Scientist: The target is bacterial holo-[acyl-carrier-protein] synthase: MVMGIGTDLTEIGRVERSIARFGERFLERVFTAGEQAYCLRKKGSGESFAARFAAKEAGAKALGTGISRGVSWKEFEVRREPGQRPTLHLSGRAAELAKAMGVVRISLSLTHSRELAMAVVIMEQ

The starting minibinder is: DFEKEEKELLKKPYLTDEEVASYFDFIKFQNIESEKGKIKEANVMESKSGNIYYVYEEDGDFKVEKA

Folding the sequences together gives this model.
Amino acid sequence: MVMGIGTDLTEIGRVERSIARFGERFLERVFTAGEQAYCLRKKGSGESFAARFAAKEAGAKALGTGISRGVSWKEFEVRREPGQRPTLHLSGRAAELAKAMGVVRISLSLTHSRELAMAVVIMEQ
Amino acid sequence: DFEKEEKELLKKPYLTDEEVASYFDFIKFQNIESEKGKIKEANVMESKSGNIYYVYEEDGDFKVEKA
């Protein structure tokens, strides 16, 4: 049973400008160390960061909270193994809320165009 | 005393990139409407005192308004 669904569109340029102008403080606020390491290895890393930004927003919407009420950016982590689809992992307050909802499966899909990154998150019991 | 530091910082009409990056934490993107209907691409940010501000670019620097 679907317990929640979330989608988000993120302007790649806004994420890129935030990284360029705010630097380490923005990166440390929003992205895990693993996400930063992965994205910085990619050519055109801005697209990879924007996709993860969208994934976190979509995950928070699927949870029903948004990034609020004790739920923070880094509690949603996108991981990607070589040759595999990206996956979304929850921690902290976000994980507690998902467990309370009976969520046992989280599905993530990412895509982008030249200007936009999109994420869809589905949470199932 | 973050409140005293914050009052001094916000006496300035504009803040630099470094001042914003060092004192405020990102919360989310939000578009806000200016006096003439122009859309401003704001960052919603939290100060060290826990106050919430709109932070947006004007003439190459940042303007800060309480949200």

Colleague: All structures and binding outcomes here are predictions, with no measurements behind them.

Scientist: Binder A21, in helix 2, rests against target F22 and makes a backbone hydrogen bond to R25. How does A21S change binding?

Colleague: It leaves predicted binding about as is, so the parent sequence stays. Serine keeps the same contacts, probably because it is nearly as small as alanine.

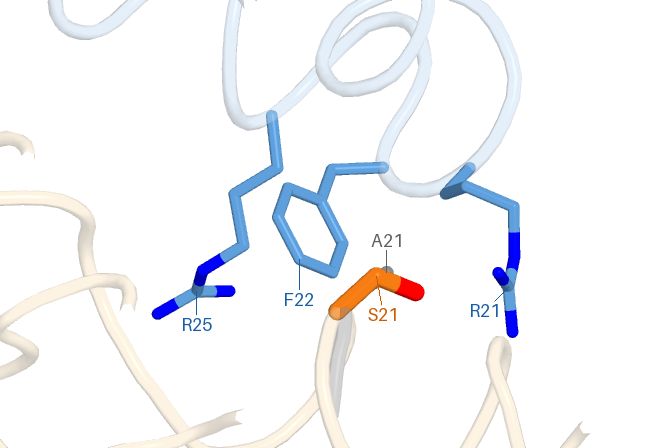
A21S beside target R21, F22 and R25, with the old side chain gray, the new one orange and target residues blue. Each close-up shows one of several predicted models, with close polar atoms joined by dashes; the text counts only contacts that most of the models share.

Scientist: Binder D17, in helix 2, forms a salt bridge with target R21. Binder E41, in strand 2, lies against target R14, pairs with R17 and sits near E11. Is binding gained or reduced with D17S plus E41Q?

Colleague: Gained, by prediction, and this mutant becomes the parent sequence. Both salt bridges go, but S17 still touches target R21 and Q41 target R14. Binder Q30 gains a backbone hydrogen bond to target R14, while binder G60 loses its bond to R21. Less repulsion from target E11 may help, though neither change is tested alone.

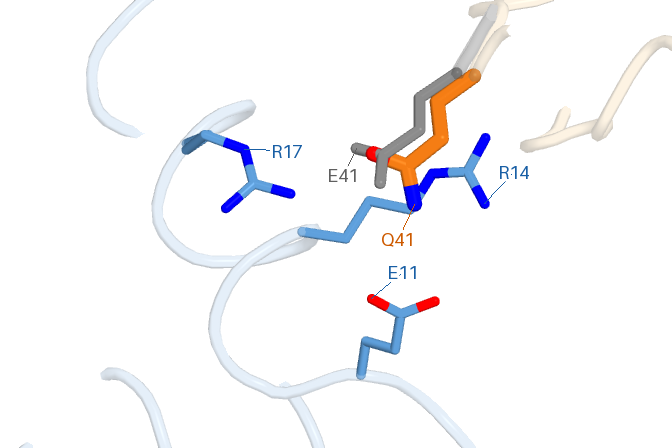
E41Q with target E11, R14 and R17.

Scientist: Binder F26, in strand 1, nestles among target F26, V30, F53 and W73, with a backbone hydrogen bond to R29. Is binding enhanced by F26Y?

Colleague: No, it is predicted to be greatly diminished, and no reliable bound arrangement emerges. This greasy pocket probably cannot accommodate the added hydroxyl.

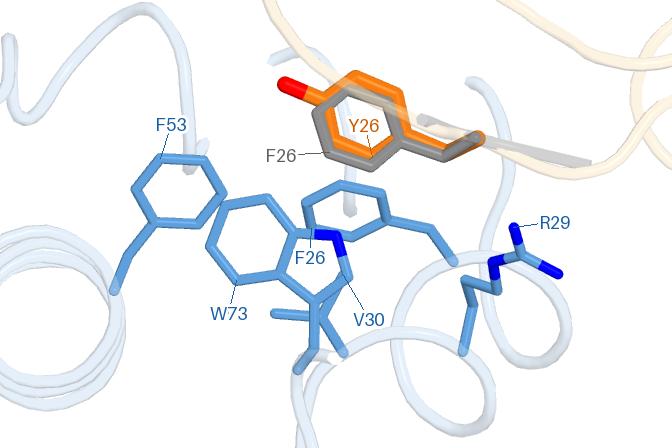
F26Y laid onto the parent's pose, with target F26, R29, V30, F53 and W73.

Scientist: Binder V20, in helix 2, touches target F22. What does V20K do to binding?

Colleague: It severely erodes predicted binding, leaving the binder's placement uncertain. A long, charged lysine is likely a poor substitute for compact, nonpolar valine against that ring.

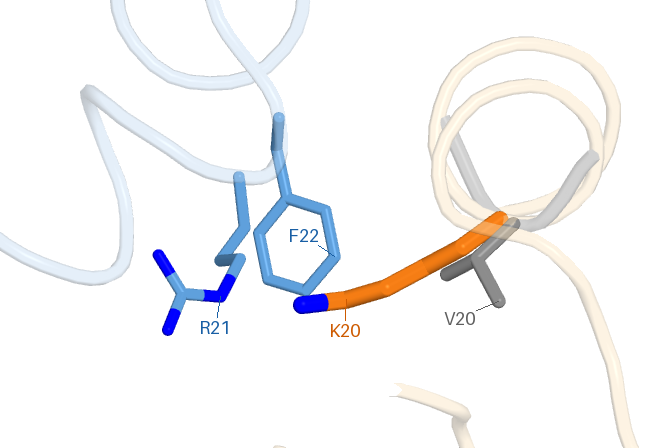
V20K laid onto the parent's pose, with target R21 and F22.

Scientist: Binder F29, in strand 1, contacts target R14, V15, S18 and F53. Binder E57, in strand 3, has a salt bridge with target R21. Is binding gained or reduced with F29M plus E57Y?

Colleague: Sharply reduced in the prediction, with no trustworthy complex. Losing the ring at 29, the charge at 57, or both could be responsible.

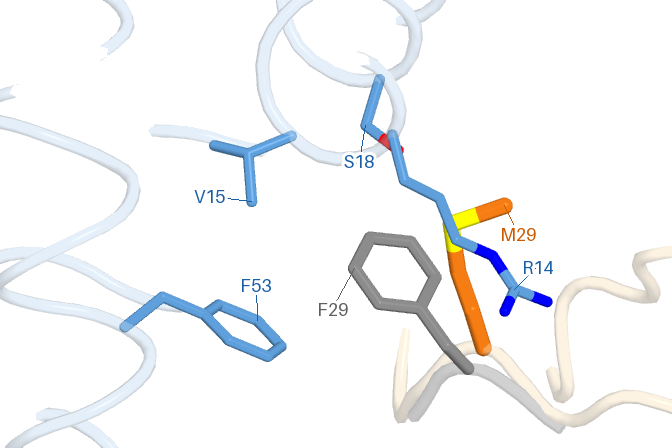
F29M laid onto the parent's pose, with target R14, V15, S18 and F53.

Scientist: Binder N43, in strand 2, only grazes target S18 and F22. Does N43Y enhance binding?

Colleague: Yes, predicted binding is enhanced, and this becomes the parent sequence. Tyrosine hydrogen-bonds to target S18 and lies against F22. It apparently fills space that asparagine leaves open, suiting both a polar and an aromatic neighbour.

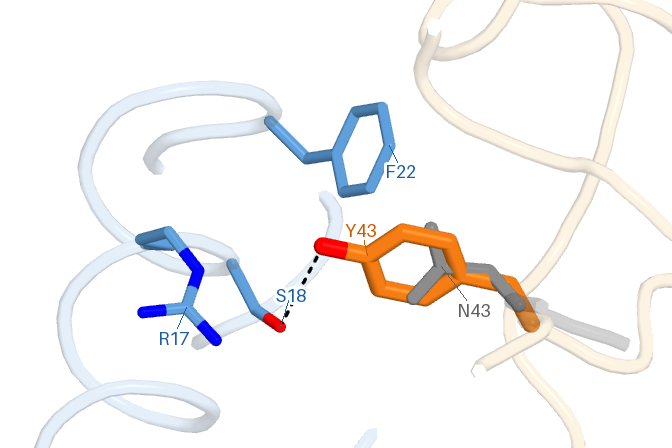
N43Y with target R17, S18 and F22.

Scientist: Binder F29 now sits against target R14, V15 and F53. How does F29I affect binding?

Colleague: It erodes predicted binding badly, and the mutant has no dependable pose. Isoleucine is still hydrophobic, which suggests that greasiness alone is insufficient here.

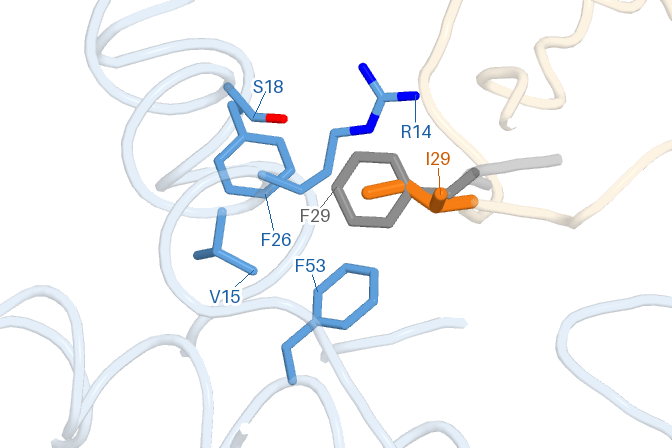
F29I laid onto the parent's pose, with target R14, V15, S18, F26 and F53.

Scientist: At that same patch, is binding gained or reduced with F29V?

Colleague: Greatly reduced, as modelled, with no clear way to dock. Short, branched valine presumably lacks the reach and flat face of phenylalanine.

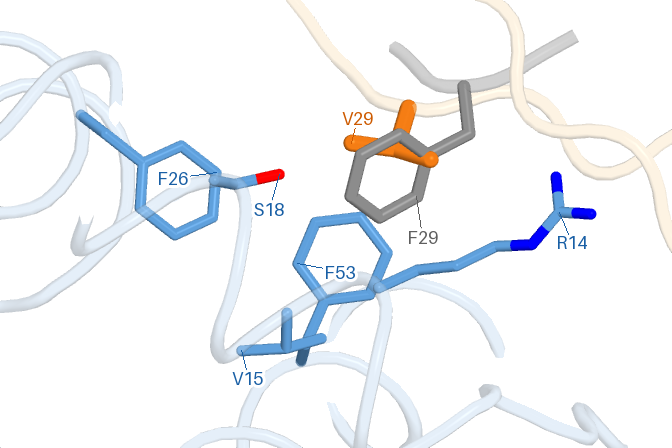
F29V laid onto the parent's pose, with target R14, V15, S18, F26 and F53.

Scientist: Binder Y43 bonds to target S18 and leans on F22. Is binding enhanced by Y43A?

Colleague: No, computed binding is much diminished, and the complex becomes uncertain. Alanine has neither ring nor hydroxyl, supporting the idea that tyrosine's contacts matter.

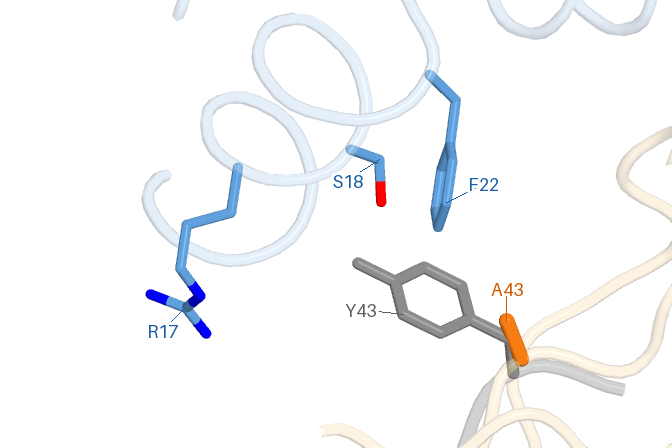
Y43A laid onto the parent's pose, with target R17, S18 and F22.

Scientist: Binder F24, in strand 1, just brushes target R25, while binder E57 touches and pairs with target R21. How do F24Y and E57Q together change binding?

Colleague: They erode predicted binding, so neither is kept. Y24 has no lasting target contact, and Q57 replaces the salt bridge with a hydrogen bond. Binder S17 gains contact with target F22, and binder Q41 and Y43 gain hydrogen bonds to target R17 and R21, respectively. The lost charge pairing may outweigh these, but F24Y could also contribute.

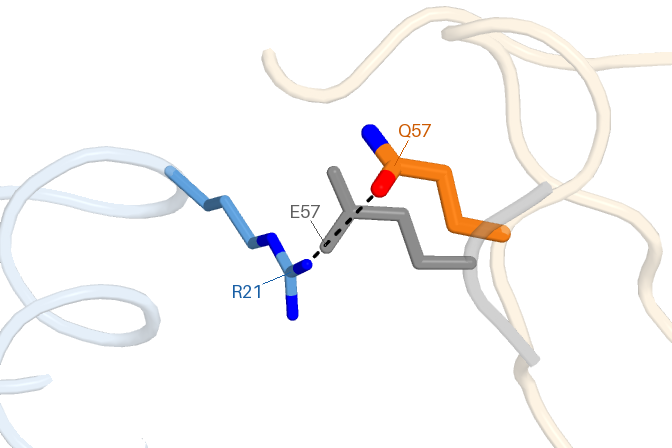
E57Q with target R21.

Scientist: Binder F29 meets target R14, V15 and F53, and binder Q41 hydrogen-bonds to target E11 and touches R14. Is binding gained or reduced with F29D plus Q41W?

Colleague: Heavily reduced, by prediction, with no credible pose. Burying aspartate's charge where the ring sat is probably costly, and tryptophan may crowd its site, but their effects cannot be separated.

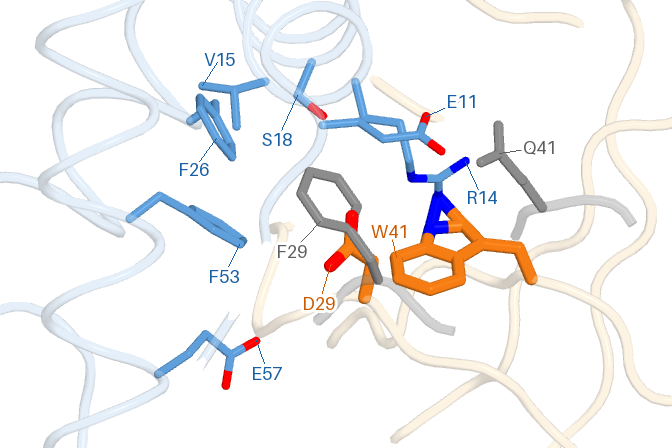
F29D and Q41W laid onto the parent's pose, with target residues E11, R14, V15, S18, F26, F53 and E57.

Scientist: Binder A21 still touches target F22 and bonds through the backbone to R25. Does A21S enhance binding in the current parent sequence?

Colleague: No, predicted binding is essentially unaltered, and alanine stays. Serine keeps those contacts and also rests against target R25, apparently too lightly to matter.

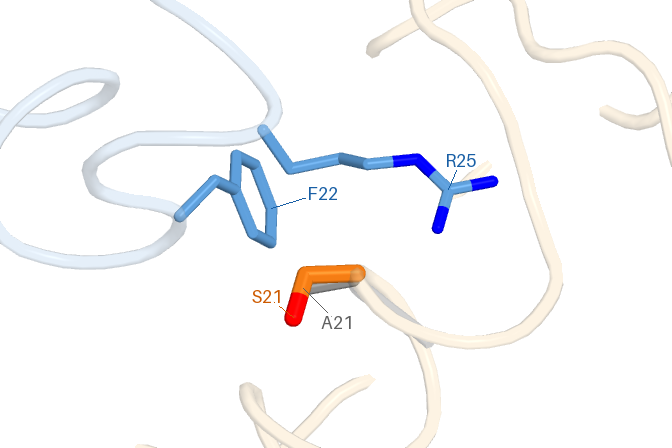
A21S with target F22 and R25.

Scientist: Binder F26 occupies the pocket of target F26, V30, F53 and W73. Binder Q30, also in strand 1, has a backbone hydrogen bond to target R14. What do F26L and Q30M do to binding?

Colleague: They strongly erode predicted binding. M30 keeps its bond, but L26 no longer reaches target V30, and its backbone bond shifts from target R29 to W73. Binder I27 loses its bond to W73, binder D25 switches from target R25 to R29, and binder S17 from target R21 to F22. Leucine may underfill the pocket and shift the interface, though Q30M cannot be ruled out.

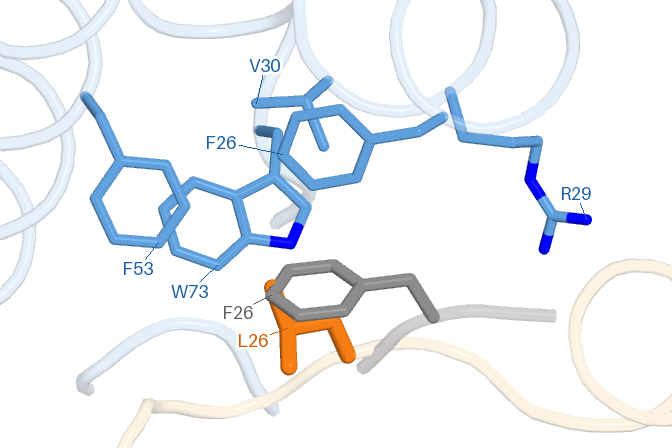
F26L with target F26, R29, V30, F53 and W73.

Scientist: Back at binder F29, against target R14, V15 and F53, is binding gained or reduced with F29N?

Colleague: Steeply reduced in the model, with no settled placement. Small, polar asparagine likely cannot replace the ring's broad nonpolar surface.

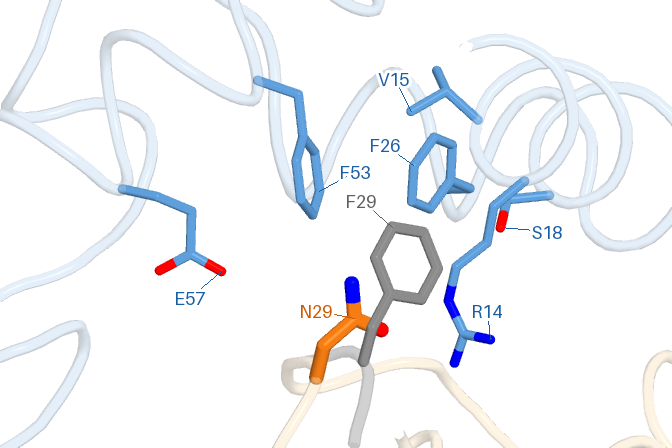
F29N laid onto the parent's pose, with target residues R14, V15, S18, F26, F53 and E57.

Scientist: Binder A21 has its contact with target F22 and backbone bond to R25. Is binding enhanced by A21I?

Colleague: Yes, it is predicted to be enhanced, and this mutant becomes the parent sequence. Isoleucine keeps the bond and presses against both target F22 and R25. Serine can touch both without benefit, so the larger nonpolar surface probably makes the difference. Binder S17 also gains contact with target F22, binder E57 a salt bridge with target R17, and binder G60 a backbone bond to target R21.

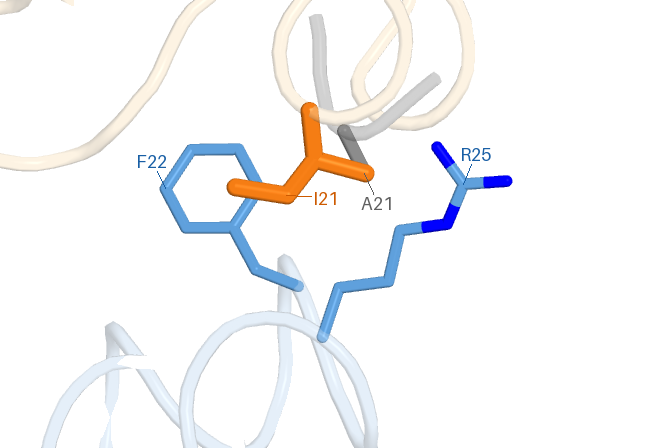
A21I with target F22 and R25.

Scientist: Binder K28, in strand 1, only skims target W73. How does K28R change binding?

Colleague: It leaves predicted binding much as is, so lysine stays. Arginine makes the same glancing contact, and a swap that keeps the charge at so marginal a site probably matters little.

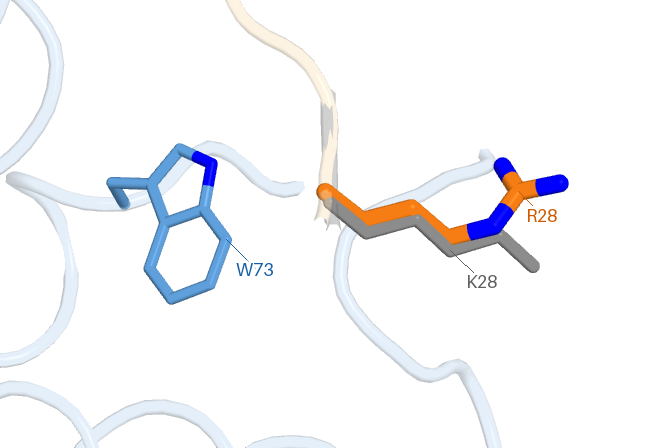
K28R with target W73.

Scientist: Which design is best overall?

Colleague: The one carrying D17S, A21I, E41Q and N43Y, predicted to bind far better than the start: DFEKEEKELLKKPYLTSEEVISYFDFIKFQNIESEKGKIKQAYVMESKSGNIYYVYEEDGDFKVEKA

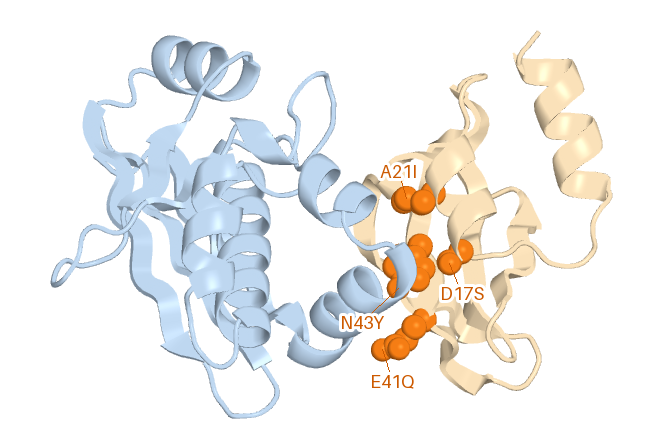
The final complex, with the target pale blue, the binder pale orange and side chains that differ from the start as orange spheres.

Scientist: What does this target want from a binder?

Colleague: The predictions favor phenylalanine at binder 26, among target F26, V30, F53 and W73, and at binder 29, against target R14, V15 and F53. They favor surrounding target F22 with nonpolar surface from binder V20, I21, F62 and Y43, whose side chain can also hydrogen-bond to target S18.

Although the site is rich in arginine, acidic residues are not favored everywhere. Neutral binder S17 and Q41 do better as a pair, with Q41 bonding to target E11, while binder E57 seems worth keeping for target R17 and R21, though it is only changed alongside other residues. The predictions argue against lysine at binder 20, an added hydroxyl at 26, alanine at 43, and giving up the ring at 29 or, probably, at 26.